The target was adenine phosphoribosyltransferase.

Target sequence: MTASTKDILATAIRSIPDYPKPGIIFRDITTLLGDAAAFRLAVDELVKPYEGLGVDKIAGMEARGFILGGAMAHQLSAGFVPIRKKGKLPYRTVSMAYALEYGTDEMEIHVDAVKPGEKVILCDDLIATGGTAVGAVKLLRQIGAEVVSACFVIDLPDLGGRKALEALGVEVRTLAEFSGH

Starting binder sequence: QSSAERAKKLLKAIIAFFKRLGLKAPDREIAYLYLGLLNAPLEQLAEIARKFLEDDPDIRKRLEEAAKKRGLSEEEVEELVEEFVEAVKEVRSQ

Modelled complex:
């Protein structure tokens, strides 16, 4: 990814020095999603490393991972696998509890979302501490997926999520990083 | 103190805040609060923390439920916010 490309994407993701609200970071990503040029660029850059690798499925986490992952799957001629909170998917599912930094939650996928051995890329809009992404990787592997990579628009490297996924043997790719001083 | 060390201390303060309120601490909500508090002027931290709890309908609903279960008054929630803000100020002053 070129320096000009990084600048374009970073500009589309709003940096908020004044009174950031919890929803502003999502609005910053929403601003990128709503900008046709920035959105196309982000999806193209997410897809580029995976072209020609025979990726079978893109698994996207609810809800922004659906948007990005759906677009990636279309460009790669791959299938799309939604990952949702337990109770949201119809039909037969497999679920897994995963640890939050405090408490637990559950996520689910369809029992037939992948055939054993299919190559799957995990996708979401950001990675922070990595708890949700680690849970998703484990769930996909439980049903037989070969999860070789995960991709995100935003990395918060000081929070350790990249390292948590790398410890599971998952390559992590991101488009922009935000850190402290 | 390194950026990584400060991030760990800030993360601990955020997790303690959720725990004391009786709220689950999902990764995405931790990320929101972390980003909101990381570089904000110190005099704005209390407003940011209050808006975090008040502005998102899902968080507000979960907080109301948690407060009922724990018997927390609005005044006690405000005390927890103030204690959290002081912890964040201390982390950022290092």
């Amino acid at each position: 990814m070129t320096a000009s490309t990084k600048d374009i994407l970073a500009t589309a993701i709003r940096s908020i020095p004044d009174y950031p609200k919890p929803g502003i970071i999502f609005r910053d990503i929403t601003t990128l999603l709503g900008d046709a040029a920035a959105f196309r660029l982000a999806v193209d850059e997410l897809v580029k490393p995976y072209e020609g690798l025979g990726v079978d499925k893109i698994a996207g986490m609810e809800a922004r991972g659906f948007i990005l992952g759906g677009a990636m799957a279309h460009q790669l001629s791959a299938g799309f696998v939604p990952i949702r909170k337990k109770g949201k998917l119809p039909y037969r599912t497999v679920s897994m509890a995963y640890a939050l930094e405090y408490g637990t939650d559950e996520m689910e996928i369809h029992v037939d979302a992948v055939k054993p051995g299919e190559k799957v890329i995990l996708c979401d809009d950001l990675i922070a501490t990595g708890g949700t992404a680690v849970g998703a990787v484990k769930l996909l592997r439980q049903i037989g997926a070969e999860v070789v990579s995960a991709c995100f628009v935003i990395d918060l490297p000081d929070l350790g999520g990249r390292k948590a996924l790398e410890a599971l043997g998952v390559e992590v790719r991101t488009l922009a990083e935000f850190s402290g001083h | 103190q390194s950026s990584a060390e400060r991030a760990k201390k800030l993360l601990k303060a955020i997790i303690a805040f959720f725990k004391r309120l009786g709220l689950k601490a999902p990764d995405r909500e931790i990320a929101y609060l972390y980003l909101g508090l990381l570089n904000a002027p110190l005099e704005q931290l209390a407003e940011i923390a209050r808006k975090f709890l008040e502005d998102d309908p899902d968080i507000r609903k979960r907080l109301e439920e948690a407060a009922k279960k724990r018997g927390l008054s609005e005044e006690e929630v405000e005390e927890l916010v103030e204690e959290f803000v002081e912890a964040v100020k201390e982390v950022r002053s290092q």

All structures and outcomes described here were predicted by computation and judged at the binding interface; none was measured.

The first candidate, F to D at position 52, was predicted to perform far worse against the target than the starting design. F52, in the binder's third helix, had made no stable target contact, yet the variant could not be placed reliably. A charge in place of an aromatic ring may have disturbed the binder's own packing.

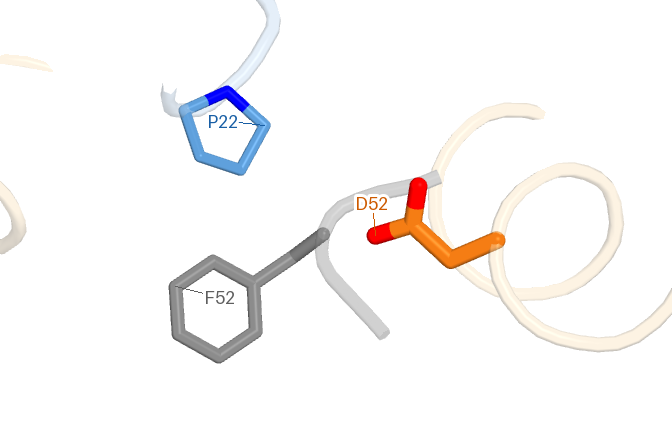
F to D at position 52, overlaid on the earlier pose near target P22, with the old side chain gray, the new one orange and target residues blue. Dashes in these pictures mark polar contacts in a single prediction; the text counts only contacts that most of the models share.

A candidate combining A to L at position 25, Y to F at position 34 and K to R at position 51 looked like a large downgrade in silico. Loop residue A25 had formed backbone hydrogen bonds with target E101 and Y102, Y34 had rested against target L159, and K51 had grazed target P22. No dependable complex emerged, and the failure could not be assigned to one replacement.

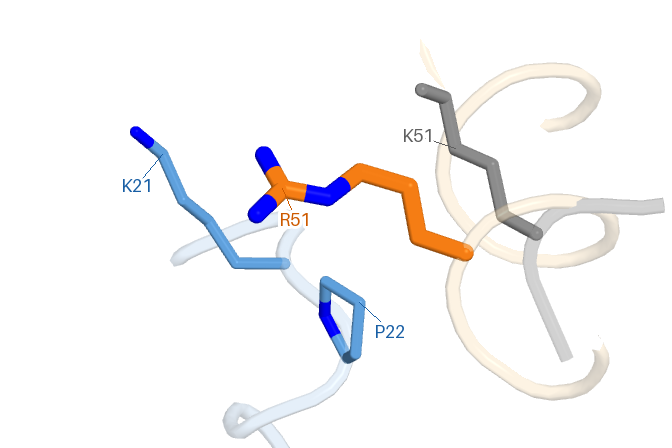
K to R at position 51, beside target K21 and P22.

Predicted affinity after D to H at position 27 stood far below that of the starting design. D27, in the second helix, had hydrogen-bonded to target T129 and to the backbone of T129 and G130. Such loops often cradle a small anionic group, which a bulkier, largely neutral imidazole would mimic poorly. The variant's binding mode was left uncertain.

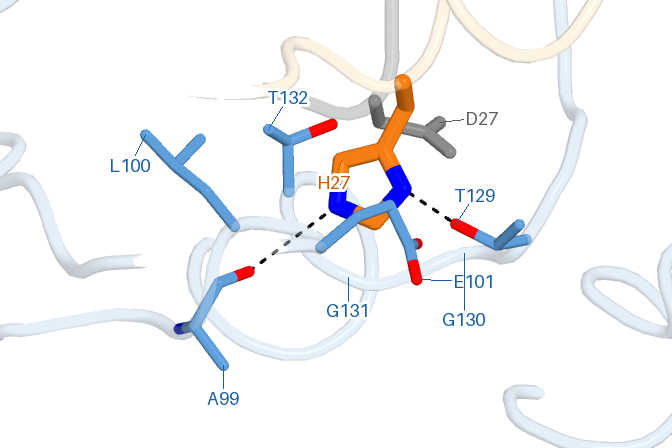
D to H at position 27, with target A99 to E101 and T129 to T132.

With D to K at position 55, modelled recognition of the target was intact. Neither side chain engaged the target consistently from this third-helix position, which probably explained why charge reversal was tolerated. Binder P26 lost contact with target L100, and the replacement was not kept.

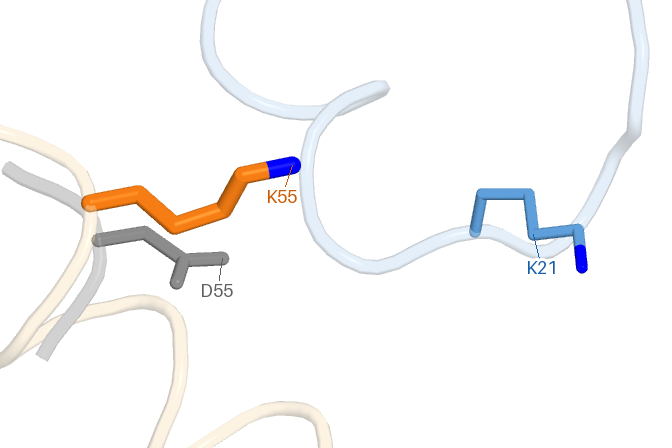
D to K at position 55, near target K21.

For the binder in complex with the target, S to G at position 3 was predicted to be affinity-neutral. The first-helix serine had hydrogen-bonded to target D158, which glycine only brushed. Binder D27 gained a bond to the target's A128 backbone, while P26 lost contact with L100. The serine's bond appeared dispensable, but the starting design remained the best so far.

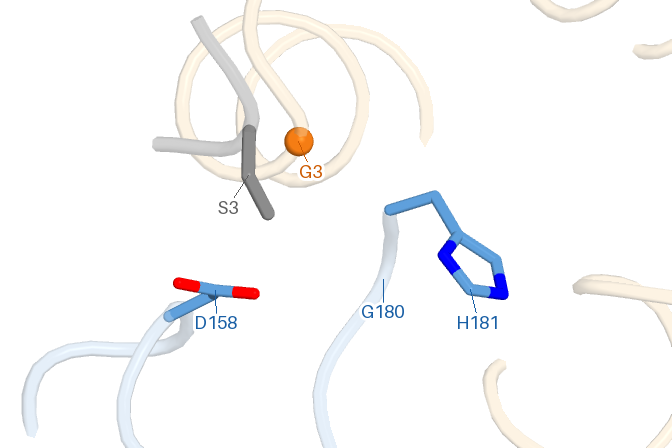
S to G at position 3, with target D158, G180 and H181.

The candidate with Y to E at position 32 and F to Y at position 52 was predicted to perform worse than the starting design. Binder Y32 had lain against target F26, whereas F52 had no lasting contact. Exchanging that ring for a carboxylate was a plausible cause, but the complex was not modelled reliably and the replacements were not separated.

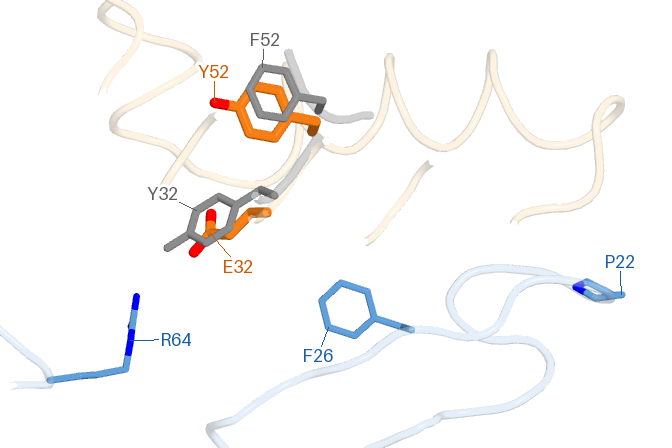
Y to E at position 32 and F to Y at position 52, with target P22, F26 and R64.

Checked in silico, K to Q at position 8 looked like an upgrade. The first-helix lysine had no regular partner, but glutamine hydrogen-bonded to the backbone of target D158, and binder R6 gained a bond to the backbone of target H181. The shorter, neutral amide apparently suited this site. This candidate became the best design so far.

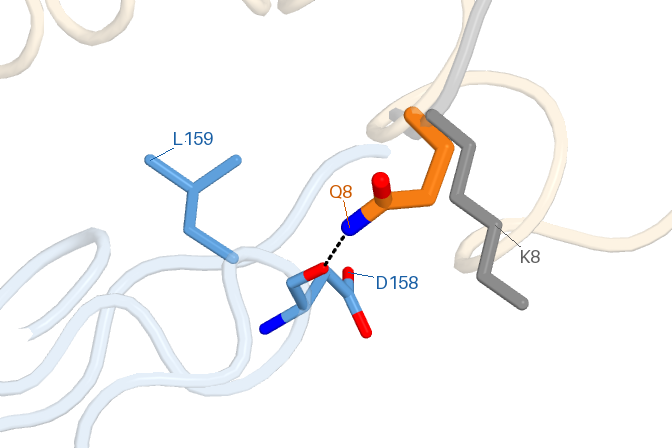
K to Q at position 8, beside target D158 and L159.

Expected affinity after S to Y at position 3 fell far below that of the best design so far. The serine had bonded to target D158, and the tyrosine variant gave no trustworthy arrangement. Since glycine had been tolerated, the ring's bulk was a likelier cause than the missing bond.

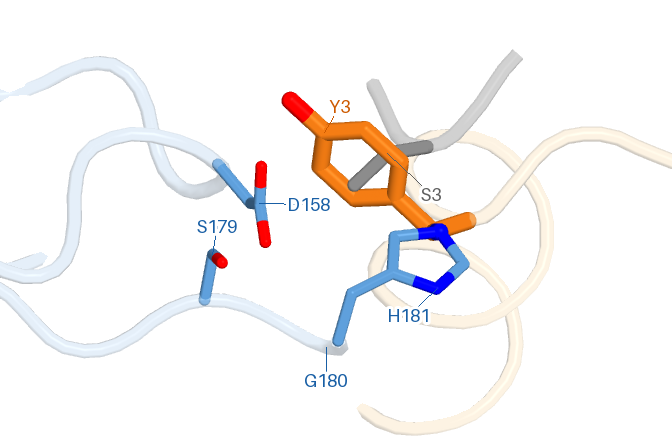
S to Y at position 3, with target D158 and S179 to H181.

With R to Y at position 28, predicted recognition of the target was poorer. The second-helix arginine had formed salt bridges with target D124 and D125, despite lying near the positive R64. Tyrosine made only glancing contact with target R64 and L126. The binder shifted, and its A25 lost a backbone bond to target Y102. The acidic pair evidently favored a positive partner.

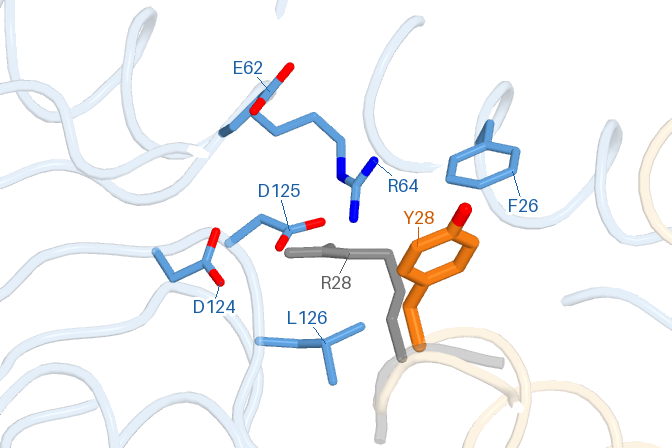
R to Y at position 28, with target R64, D124, D125 and L126.

In the modelled complex, D to L at position 27 was strongly affinity-reducing. Leucine leaned against target L100 instead of hydrogen-bonding to T129, and binder I30 and A31 lost their packing on target E101 and L126, respectively. Together with the histidine result, this suggested that the target loop needed a carboxylate's hydrogen bonds, which hydrophobic contact could not replace.

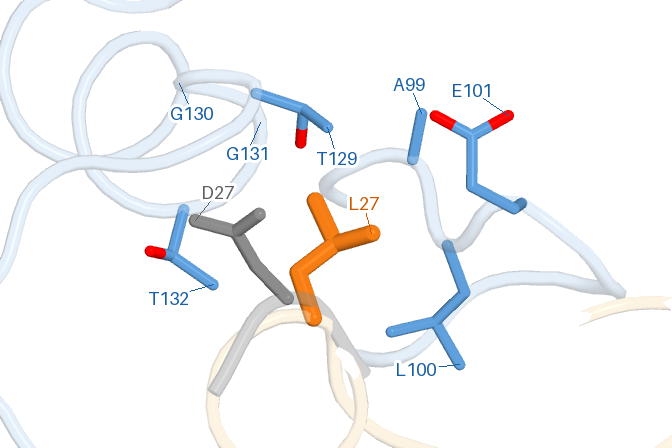
D to L at position 27, with target L100, E101 and T129 to T132.

A candidate with L to V at position 23, A to G at position 31 and L to M at position 35 was predicted to outperform the best design so far. In the binder's loop, V23 made a backbone hydrogen bond to target Y102, which leucine had only skimmed, while A25 lost its contacts with that residue. In the second helix, glycine gave up most of alanine's packing on target L126. Methionine retained leucine's contacts with target L156 and F178 and also reached R27, L126 and I154. Its flexible chain may have fitted this largely hydrophobic patch better, although no replacement was tested alone. All three were carried forward.

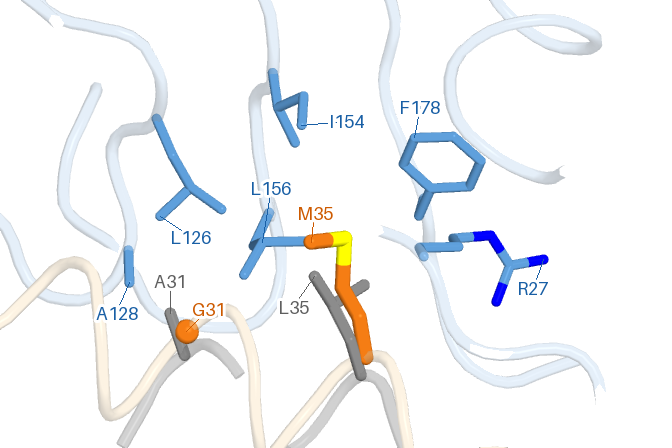
L to M at position 35 and A to G at position 31, with target R27, L126, A128, I154, L156 and F178.

D to E at position 27 looked like a wash in silico. Glutamate preserved the bonds to the target backbone from A128 to G130 and extended them to G131 and T132. Elsewhere, binder N39 gained contacts with target S179 and H181, while binder M35, E47 and I48 lost packing. The loop thus seemed to accept either acidic side chain, and aspartate was retained.

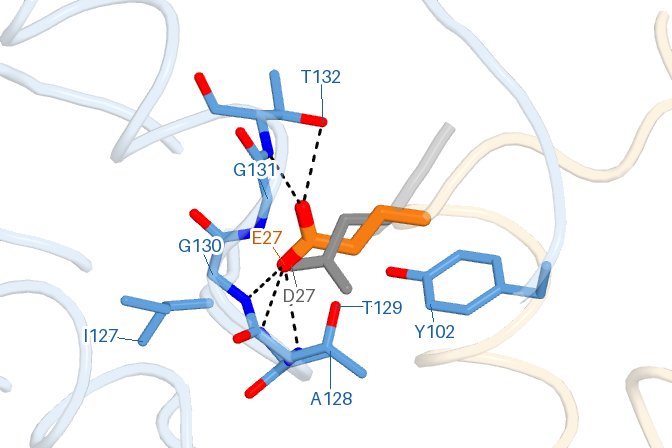
D to E at position 27, with target A128 to T132.

Computed affinity after A to G at position 7 and I to T at position 15 stood above that of the best design so far. In the first helix, glycine loosened the contact with target D158, while threonine lay against target E101 as isoleucine had. Binder I30 also packed against E101, and binder N39 engaged target S179 and H181. Smaller side chains may have let the binder settle differently, but their separate contributions were unresolved. Both were kept.

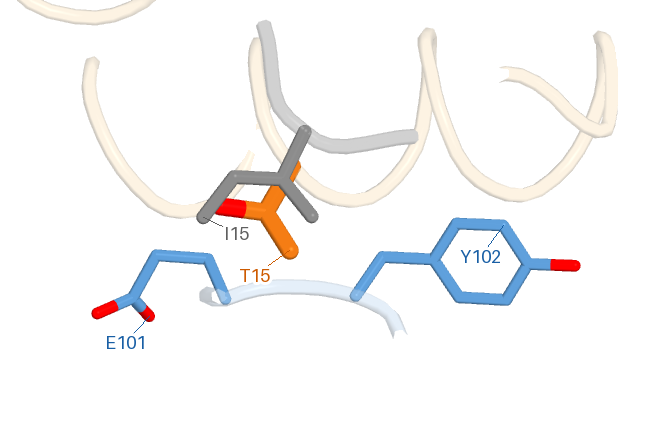
I to T at position 15, beside target E101 and Y102.

In the candidate with I to T at position 30, Q to K at position 44 and R to K at position 62, predicted recognition was far poorer. I30 had packed against target E101, and third-helix Q44 had bonded to the target's G23 backbone and touched I24. Fourth-helix R62 had formed a salt bridge with target D105, close to K85. Any of these contacts might have mattered, but no reliable complex was available to distinguish them.

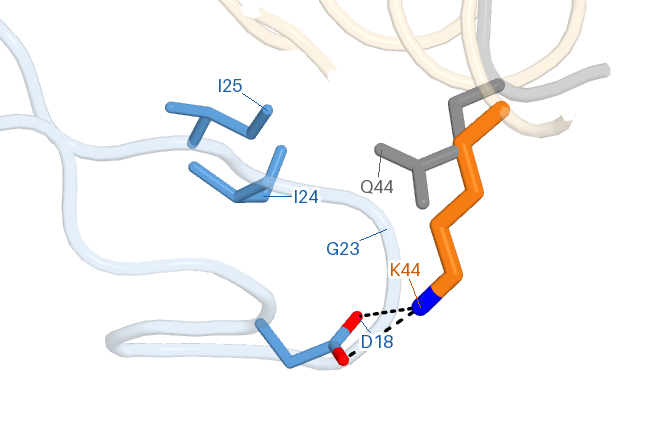
Q to K at position 44, with target D18, G23, I24 and I25.

The combination of I to T at position 30, N to E at position 39 and K to W at position 51 was predicted to be affinity-reducing. Threonine lost the contact with target E101. Loop residue 39 traded hydrogen bonds with target S179 and H181 for a salt bridge with R27, and binder L38 left target G180. Tryptophan added target Y19 and F26 to lysine's contact with P20. The gains apparently did not offset the losses, though no single replacement could be blamed.

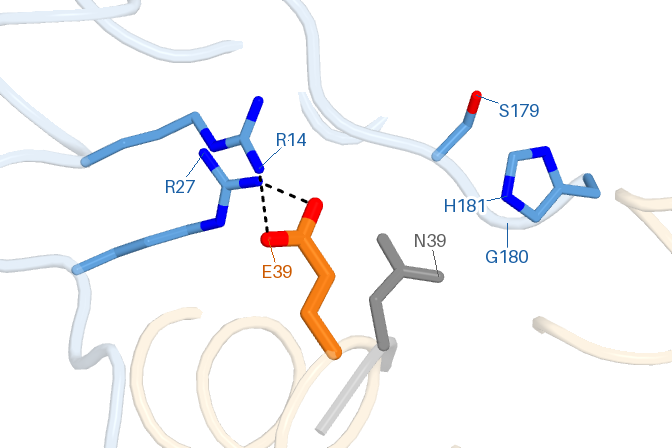
N to E at position 39, with target R14, R27 and S179 to H181.

Against the target, P to D at position 26 was predicted to perform better than the best design so far. Proline had only just reached target L100, and aspartate lightly touched L100 and T132, so direct contacts did not explain the gain. Binder R28 moved away from the like-charged target R64, possibly easing repulsion, but also lost its salt bridge with D125. This loop replacement was carried forward.

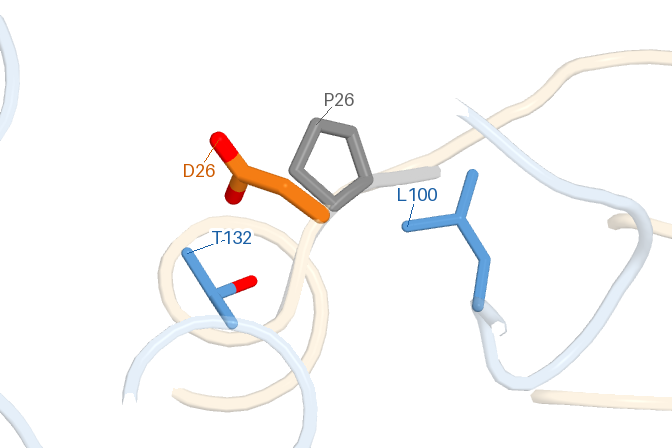
P to D at position 26, with target L100 and T132.

Checked in silico, K to E at position 19 with Y to F at position 32 looked like a downgrade. Residue 19 still rested on target Y102. Y32 had packed against target I29, D125 and L126 and hydrogen-bonded to D125, whereas phenylalanine lost that bond and lay against F26 to D28, L126 and I154. Binder R28 regained its salt bridge with target D125 but again approached R64. The missing hydroxyl may have mattered, as may the charge reversal at position 19.

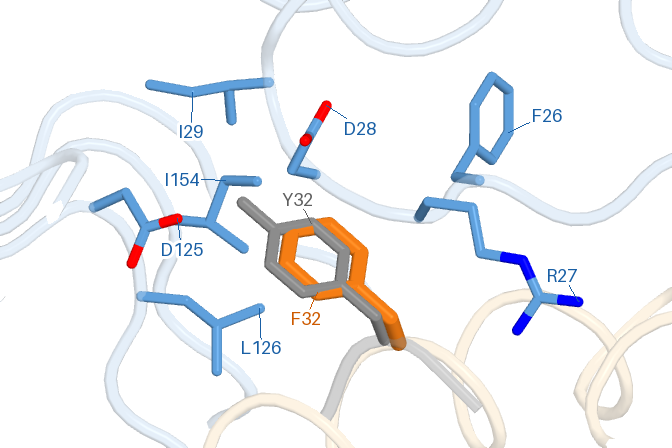
Y to F at position 32, with target F26 to I29, D125, L126 and I154.

Predicted affinity after Y to D at position 32 stood below that of the best design so far. Aspartate formed a salt bridge with target R64 but gave up tyrosine's packing and its bond to D125, and binder R28 again crowded R64. An ion pair seemed a poor substitute for the hydroxyl-bearing ring, consistent with the other candidates altered here.

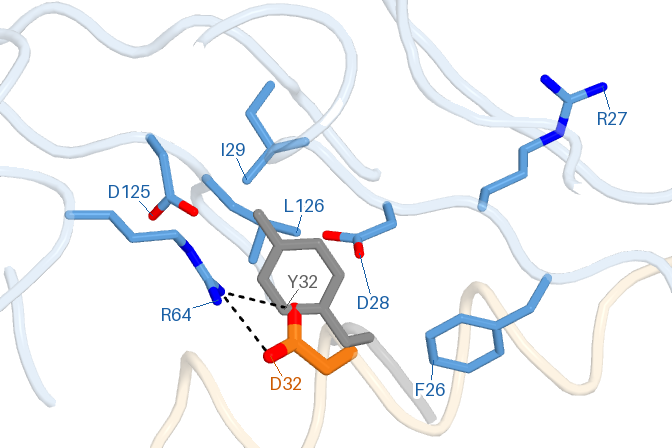
Y to D at position 32, with target I29, R64, D125 and L126.

The best design overall carried A to G at position 7, K to Q at position 8, I to T at position 15, L to V at position 23, P to D at position 26, A to G at position 31 and L to M at position 35. It was predicted to bind far better than the starting design, with a confidently modelled interface.

Final binder sequence: QSSAERGQKLLKAITAFFKRLGVKADDREIGYLYMGLLNAPLEQLAEIARKFLEDDPDIRKRLEEAAKKRGLSEEEVEELVEEFVEAVKEVRSQ

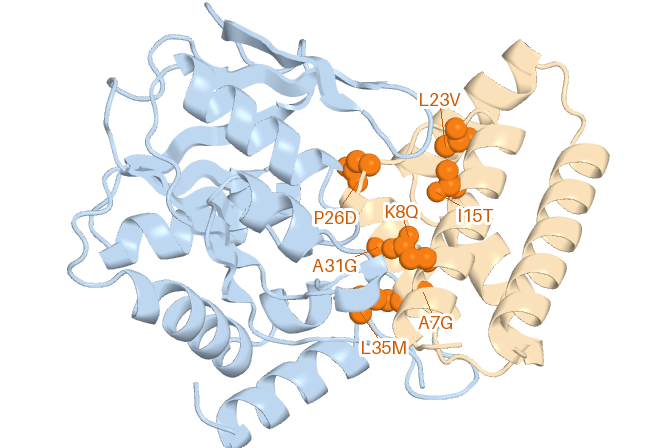
The final complex, with the target pale blue, the binder pale orange and side chains differing from the start as orange spheres.

The predictions favored an interface centered on the binder's second helix: a carboxylate at position 27 for the target's A128 to G130 loop, arginine at position 28 for target D124, and tyrosine at position 32 for target I29, D125 and L126. Around these, they favored a small residue at position 3, glutamine at position 8 for the target's D158 backbone, and aspartate at position 26. Support for methionine at position 35 against target I154, L156 and F178, isoleucine at position 30 against E101, and asparagine at position 39 against S179 and H181 came only from combined replacements. The predictions disfavored bulk at position 3, loss of the acid at position 27 or the positive charge at position 28, and an acid at position 32 or in place of the binder's F52.